# Shaping a minibinder against a cyanobacterial nucleotidyltransferase

The target, a nucleotidyltransferase from Cyanophyceae: MAKTIAQLTPAERLQFDPTRNLGQSLAPQRWESAWSRLPELKKLLQDEFGATRVVVFGSLAAKETFTCWSDIDLAVWGIVPERFYAAVAVLNDQSPDIKVDLVDAERCRSLVLRQVIEDEGVEL

The starting binder, 92 residues long: SEEEKEKEKEKKLEKLRKKMRKSVKEYLKKKPNLTPEEREEYKAKLILENIKGASKIFGLSPVDILKALQNGDEEKSNLNIKFFDEFVELIQ

The predicted pose of the binder on its target:
């Protein structure tokens, strides 16, 4: 998702070149906001959808990599398949300003993604 | 300068690509002696090594790099996704 030039602040216009100053897209306050809502997201997954385990991974697990475009990346166990996409919708309703990217860890077929979750995931 | 930073980044990427080409050659030598399951595990290992190498160069999480490769979203990730195209094709 990209902004038009008219939607950019002066500082954002200096960063319009996507290869320029990658470190200046870091968003530590946004990271803190995303992290602070994790207990509520976990509670929803457990209480409403039956989740037995929730793991955060990706840039939330490594603050120095969290950008203004980063998602909340969660892996979840224990949700019946018929309810999974409802869980995705509910989580994103609770986090409208930061996208929640939910992975069904029991049905994920990506060996690469499974290994990344194992290597850098943080149990909630 | 921005031009100097971009040239240094491109040099690091070319070194990473060269390393990955060597790793692909080693895989291809072993491939005839691997089961289908072992082939998938080896390929996943190569993809992970490439993503982790790129993560250090771009300062992005391996997950964000993986998403950029899968979705082709250069603007969101600030990655030159074509850097990876040859690697992905060679390990199919």

Let's look at the site. The binder's helix 2 lays A44, I47 and L48 against target L111, V112 and Q115, while its K52 forms a salt bridge with target D119 and its F58 touches target L22. From binder helix 3, V63 rests on target F57 and G58, L66 meets target V112 and L113, and K67 reaches the target's acidic D71, D73 and D101.

All the structures and binding effects we will see are computed, and none is measured. Each round mutates the binder and is compared with the current lead, the best design so far.

## The rim near target D17 and T19

We begin with E6D, and predicted binding is unchanged. E6, in binder helix 1, only grazes target T19, and the shorter aspartate finds no steady partner. The binder shifts, losing contacts with target L22 and V112 at no evident cost.

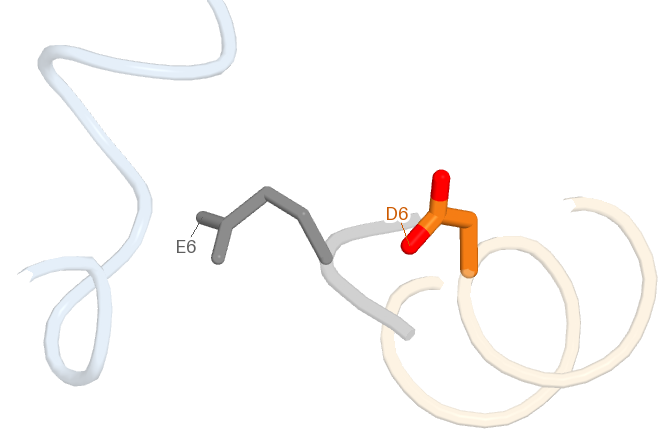
E6D, with the old side chain gray and the new one orange; target residues, blue in these close-ups, are too distant to appear. Only one of the repeated predictions is pictured each time, with dashes for its possible hydrogen bonds; some don't hold up in repeat predictions, and the text doesn't count them.

Round 2, E75M, is also computed to be neutral. This loop glutamate has no steady partner, whereas methionine lies against target D17. The pose moves and binder N78 leaves target L22, with no net gain.

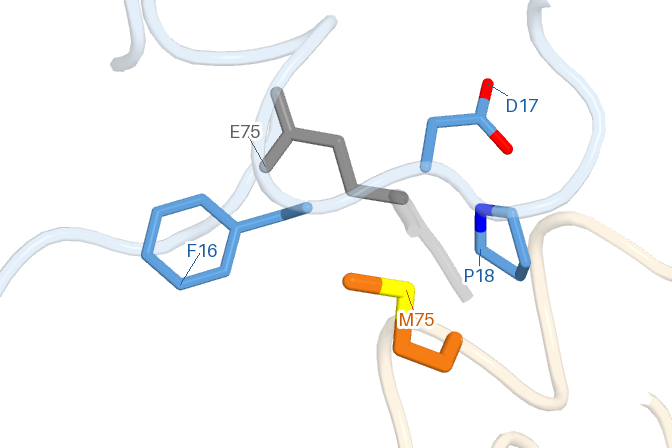
E75M beside target F16, D17 and P18.

## Helices 2 and 3

In round 3, L48E is predicted to destabilize the complex severely. The leucine sits against target Q115, and with glutamate no reliable binding arrangement emerges. A likely reason is the cost of pushing a charge against a largely nonpolar helix face, close to the target's acidic D119.

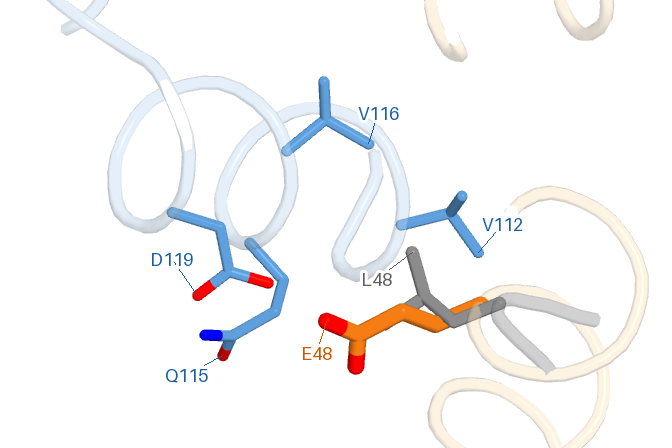
L48E laid onto the earlier pose, with target V112, Q115, V116 and D119.

With F58R in round 4, predicted binding is weaker. The binder's phenylalanine leans on target L22, while arginine only skims L22 and T19. Binder N78 also loses L22, and binder E75 ends up near the like-charged target D17. A charged side chain may be a poor neighbor for the target's leucine.

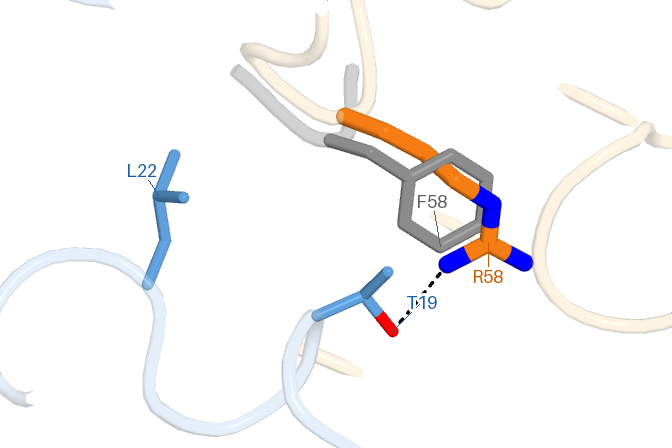
F58R with target T19 and L22.

Round 5 combines I51V, K52E and L66Q, and predicted binding is greatly reduced. Before the change, I51 brushes target V112, K52 pairs with target D119, and L66 covers target V112 and L113. Afterward the binder cannot be placed with confidence. Charge reversal and lost hydrophobic contact are both plausible causes, but we cannot separate them.

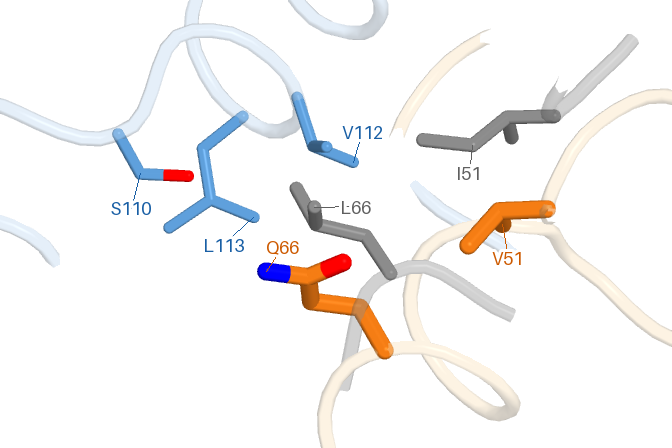
L66Q and I51V with target S110, V112 and L113.

Round 6 brings A44K, V63K and N78D, a set computed to be strongly unfavorable, with no dependable pose. Lysines replace small nonpolar residues that touch target L111, F57 and G58, and aspartate replaces a hydrogen bond donor to the backbone of target P18. Any of these new charges could be responsible.

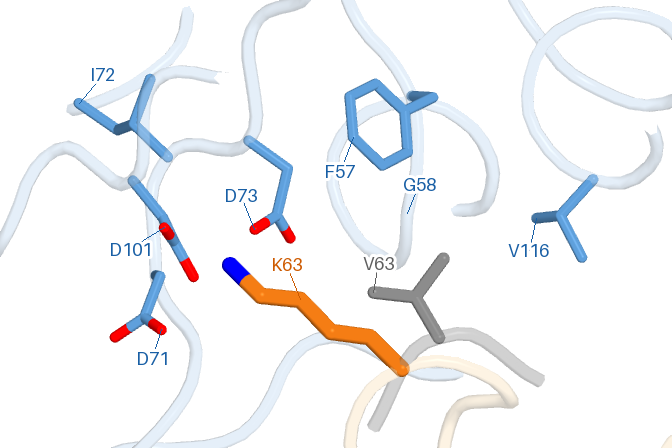
V63K laid onto the earlier pose, with target F57, G58, D71, D73 and D101 among its neighbors.

For E40K, V63G and K82F in round 7, predicted binding is far weaker, and the pose is again uncertain. E40 scarcely reaches target L111, and K82 has no regular partner. I would suspect V63G, since glycine removes the side chain resting on target F57 and G58 and can loosen a helix, but it is not tested alone.

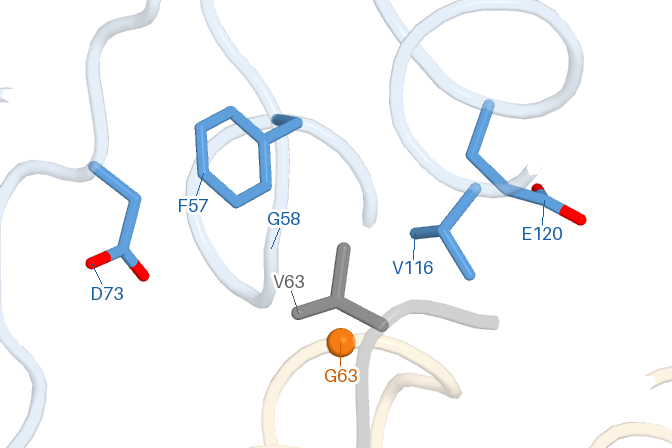
V63G with target F57, G58, D73, V116 and E120.

Round 8 tries F58L, and predicted binding is improved. Leucine makes only light contact with target L22, less than phenylalanine does, and binder N78 comes off L22 as the pose shifts. The contacts do not explain the gain. Given the arginine result, this position may prefer a modest nonpolar side chain. F58L joins the current lead.

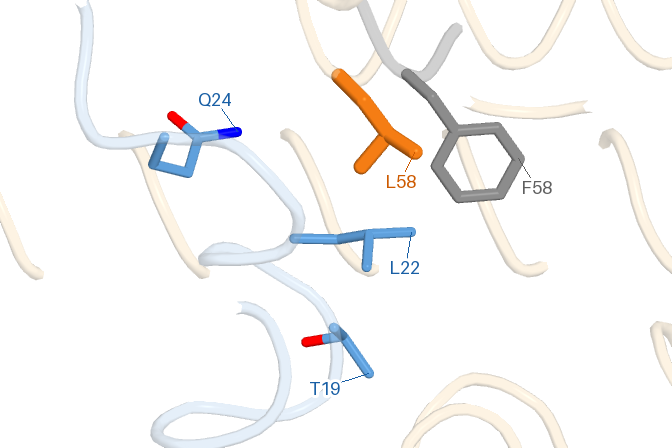
F58L with target T19, L22 and Q24.

## The rim and the helix carrying target D119

Round 9, E75D, leaves predicted binding unchanged. In the current lead, E75 just reaches target R13, while aspartate has no lasting contact. As with methionine earlier, the choice of side chain seems to matter little.

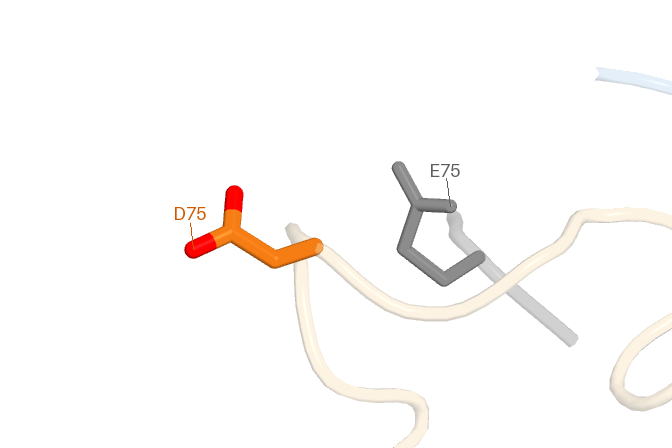
E75D, with no target residue near enough to be drawn.

E6R, in round 10, is likewise computed to be neutral. Neither side chain holds on to the target. In the shifted pose, binder N78 gains a hydrogen bond to target S25, without apparent benefit.

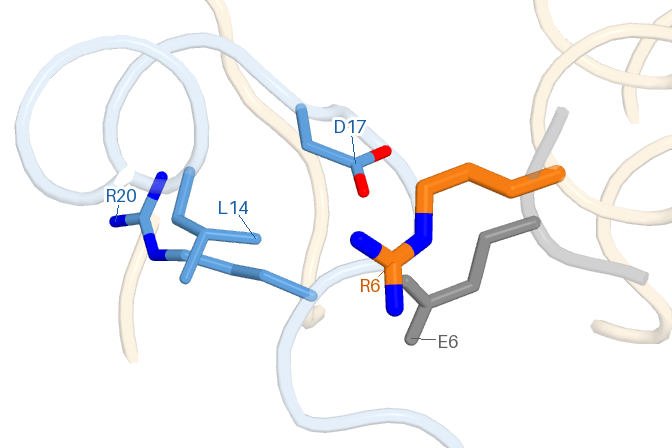
E6R with target L14, D17 and R20.

Round 11 is L48V, which is predicted to destabilize the complex. Valine touches the same target residues as leucine, V112 and Q115, and binder K52 adds packing against target D119 as the pose adjusts. The contacts alone do not account for the loss. Perhaps the shorter valine, which is also less suited to a helix, fills the space less well.

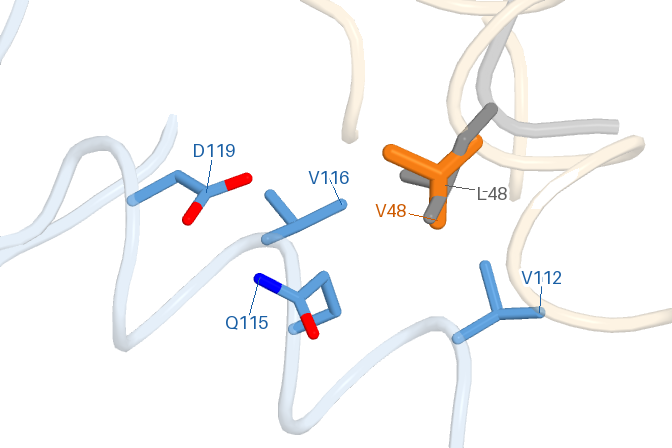
L48V with target V112, Q115, V116 and D119.

With K52Y in round 12, predicted binding is stronger. Lysine offers a salt bridge to target D119. Tyrosine hydrogen bonds to that aspartate and lies against both it and target V116, while binder S61 gains a hydrogen bond to the backbone of target S59. The ring probably helps by covering nonpolar surface while its hydroxyl keeps a polar link. We carry K52Y forward alongside F58L.

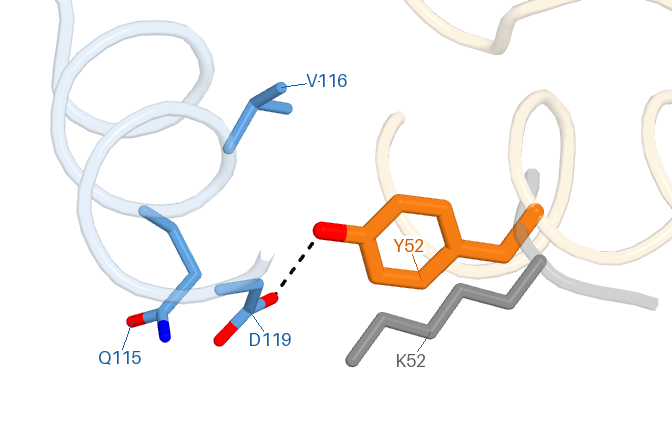
K52Y with target Q115, V116 and D119.

## Around the target's N-terminal segment

In round 13, N80K makes no appreciable difference to predicted binding. The loop asparagine rests on target F16, and lysine gives that up as the binder moves. That contact appears dispensable in this design.

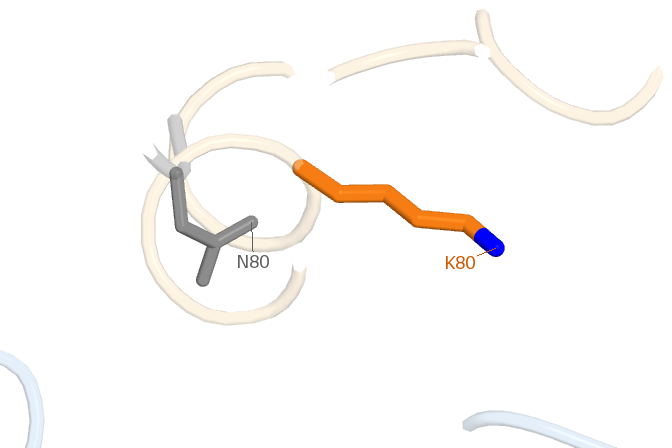
N80K, with no target residue within drawing range.

Round 14 revisits E6D, and predicted binding is unchanged. In the current lead, E6 touches and hydrogen bonds to target T19. Aspartate instead lies against target R20 and forms a salt bridge with it. The exchange may simply be an even one.

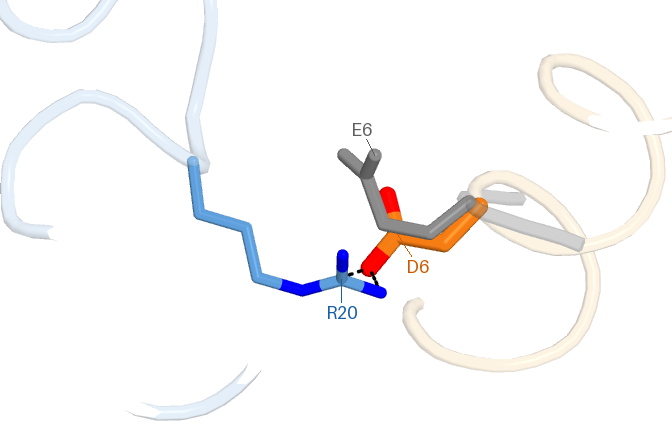
E6D with target R20.

Round 15 combines R17Q, E41P and N78G, which together are predicted to stabilize the complex. Binder R17 has no steady partner, but glutamine hydrogen bonds to the backbone of target I5. Proline sits against target L111, which E41 only grazes. N78 lightly touches target P18 and W69, and glycine adds faint contact with target N21 and L22.

The pose shifts too, bringing binder L13 and L58 onto target P18 and letting binder K9 hydrogen bond to target T19. This broader contact may explain the gain, though no single mutation can take the credit. All three enter the current lead.

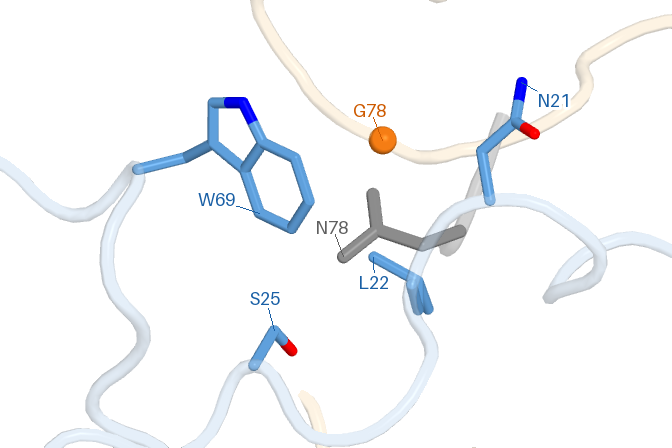
N78G with target N21, L22, S25 and W69.

## Near target G58 and V116

Round 16, S61H, is computed to be unfavorable. The binder's loop serine hydrogen bonds to the backbone of target S59. Histidine still touches S59, but bonds to target E120 and the backbone of target G58, and binder V63 gains contact with target V116. Meanwhile, binder Y52 loses its hydrogen bond to target D119, binder L66 leaves target V112, and the backbone of binder E75 lets go of target W69. The larger ring seems to make its contacts at its neighbors' expense.

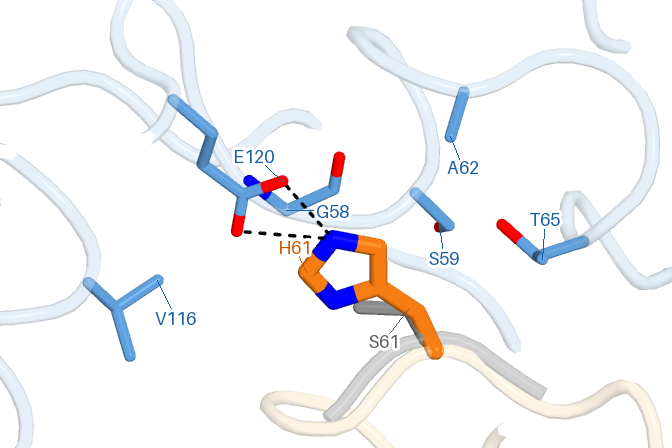
S61H with target G58, S59, A62, T65, V116 and E120.

With V63E in round 17, predicted binding is drastically reduced, and no convincing pose remains. Here position 63 changes alone. Glutamate would replace valine's nonpolar contact with target F57 and G58 by a charge near target D73 and E120. Together with the lysine and glycine variants, this suggests a need for compact hydrophobic bulk.

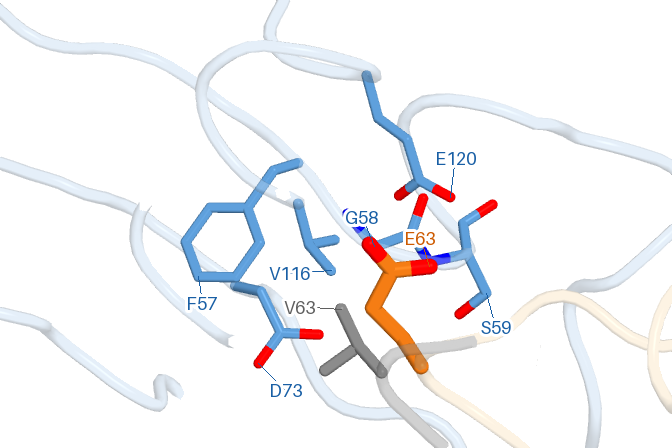
V63E laid onto the earlier pose, with target F57, G58, S59, D73, V116 and E120.

In round 18, L48M makes predicted binding weaker. Methionine keeps leucine's contacts with target V112 and Q115 and adds V116, so reaching more residues is not enough. Since glutamate and valine also fare worse, leucine's particular shape probably matters as well as its hydrophobicity.

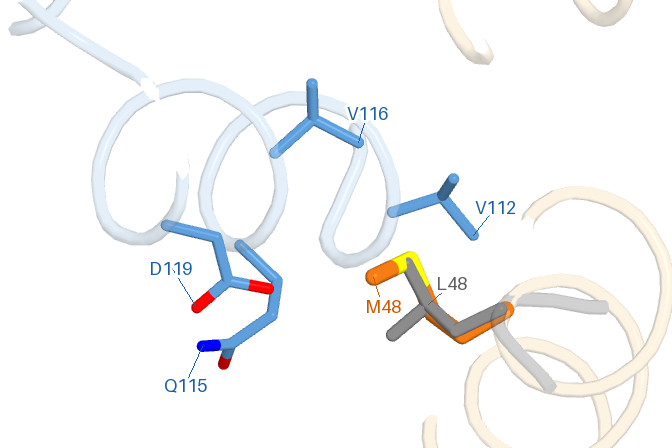
L48M with target V112, Q115, V116 and D119.

## What this target wants

The best design is the one from round 15, carrying R17Q, E41P, K52Y, F58L and N78G. Its predicted binding is far stronger than the starting binder's, and its interface is modelled with confidence.

Its sequence: SEEEKEKEKEKKLEKLQKKMRKSVKEYLKKKPNLTPEEREPYKAKLILENIYGASKILGLSPVDILKALQNGDEEKSGLNIKFFDEFVELIQ

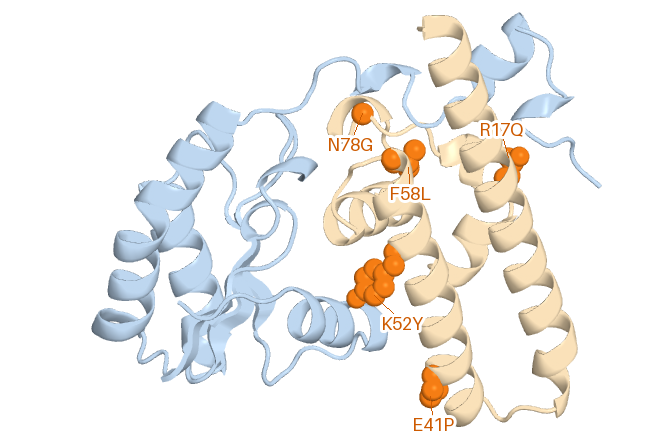
The final complex, with the target pale blue, the binder pale orange and the side chains that differ from the start as orange spheres.

The predictions favor a nonpolar face against target L111, V112 and V116, supplied by binder P41, A44, I47, L48, Y52 and L66. Leucine is the best residue tried at 48, and tyrosine at 52 both packs and bonds to target D119. Around target F57, G58 and S59, they favor valine at binder position 63 and a small serine at 61. Binder K67 stays paired with target D71, D73 and D101, although it is never varied.

At the target's N-terminal segment, the favored design gathers binder L13, L58, L79 and F83 around target P18, while binder Q17 and R21 hydrogen bond to the target's backbone. Of these, only position 58 is tested alone, and leucine is preferred there.

The predictions argue against glutamate at binder positions 48 and 63, arginine at 58, histidine at 61, and even conservative replacements for L48. The mutations tried at 6, 75 and 80 change little. A new contact is expected to help only when the rest of the interface can accommodate it.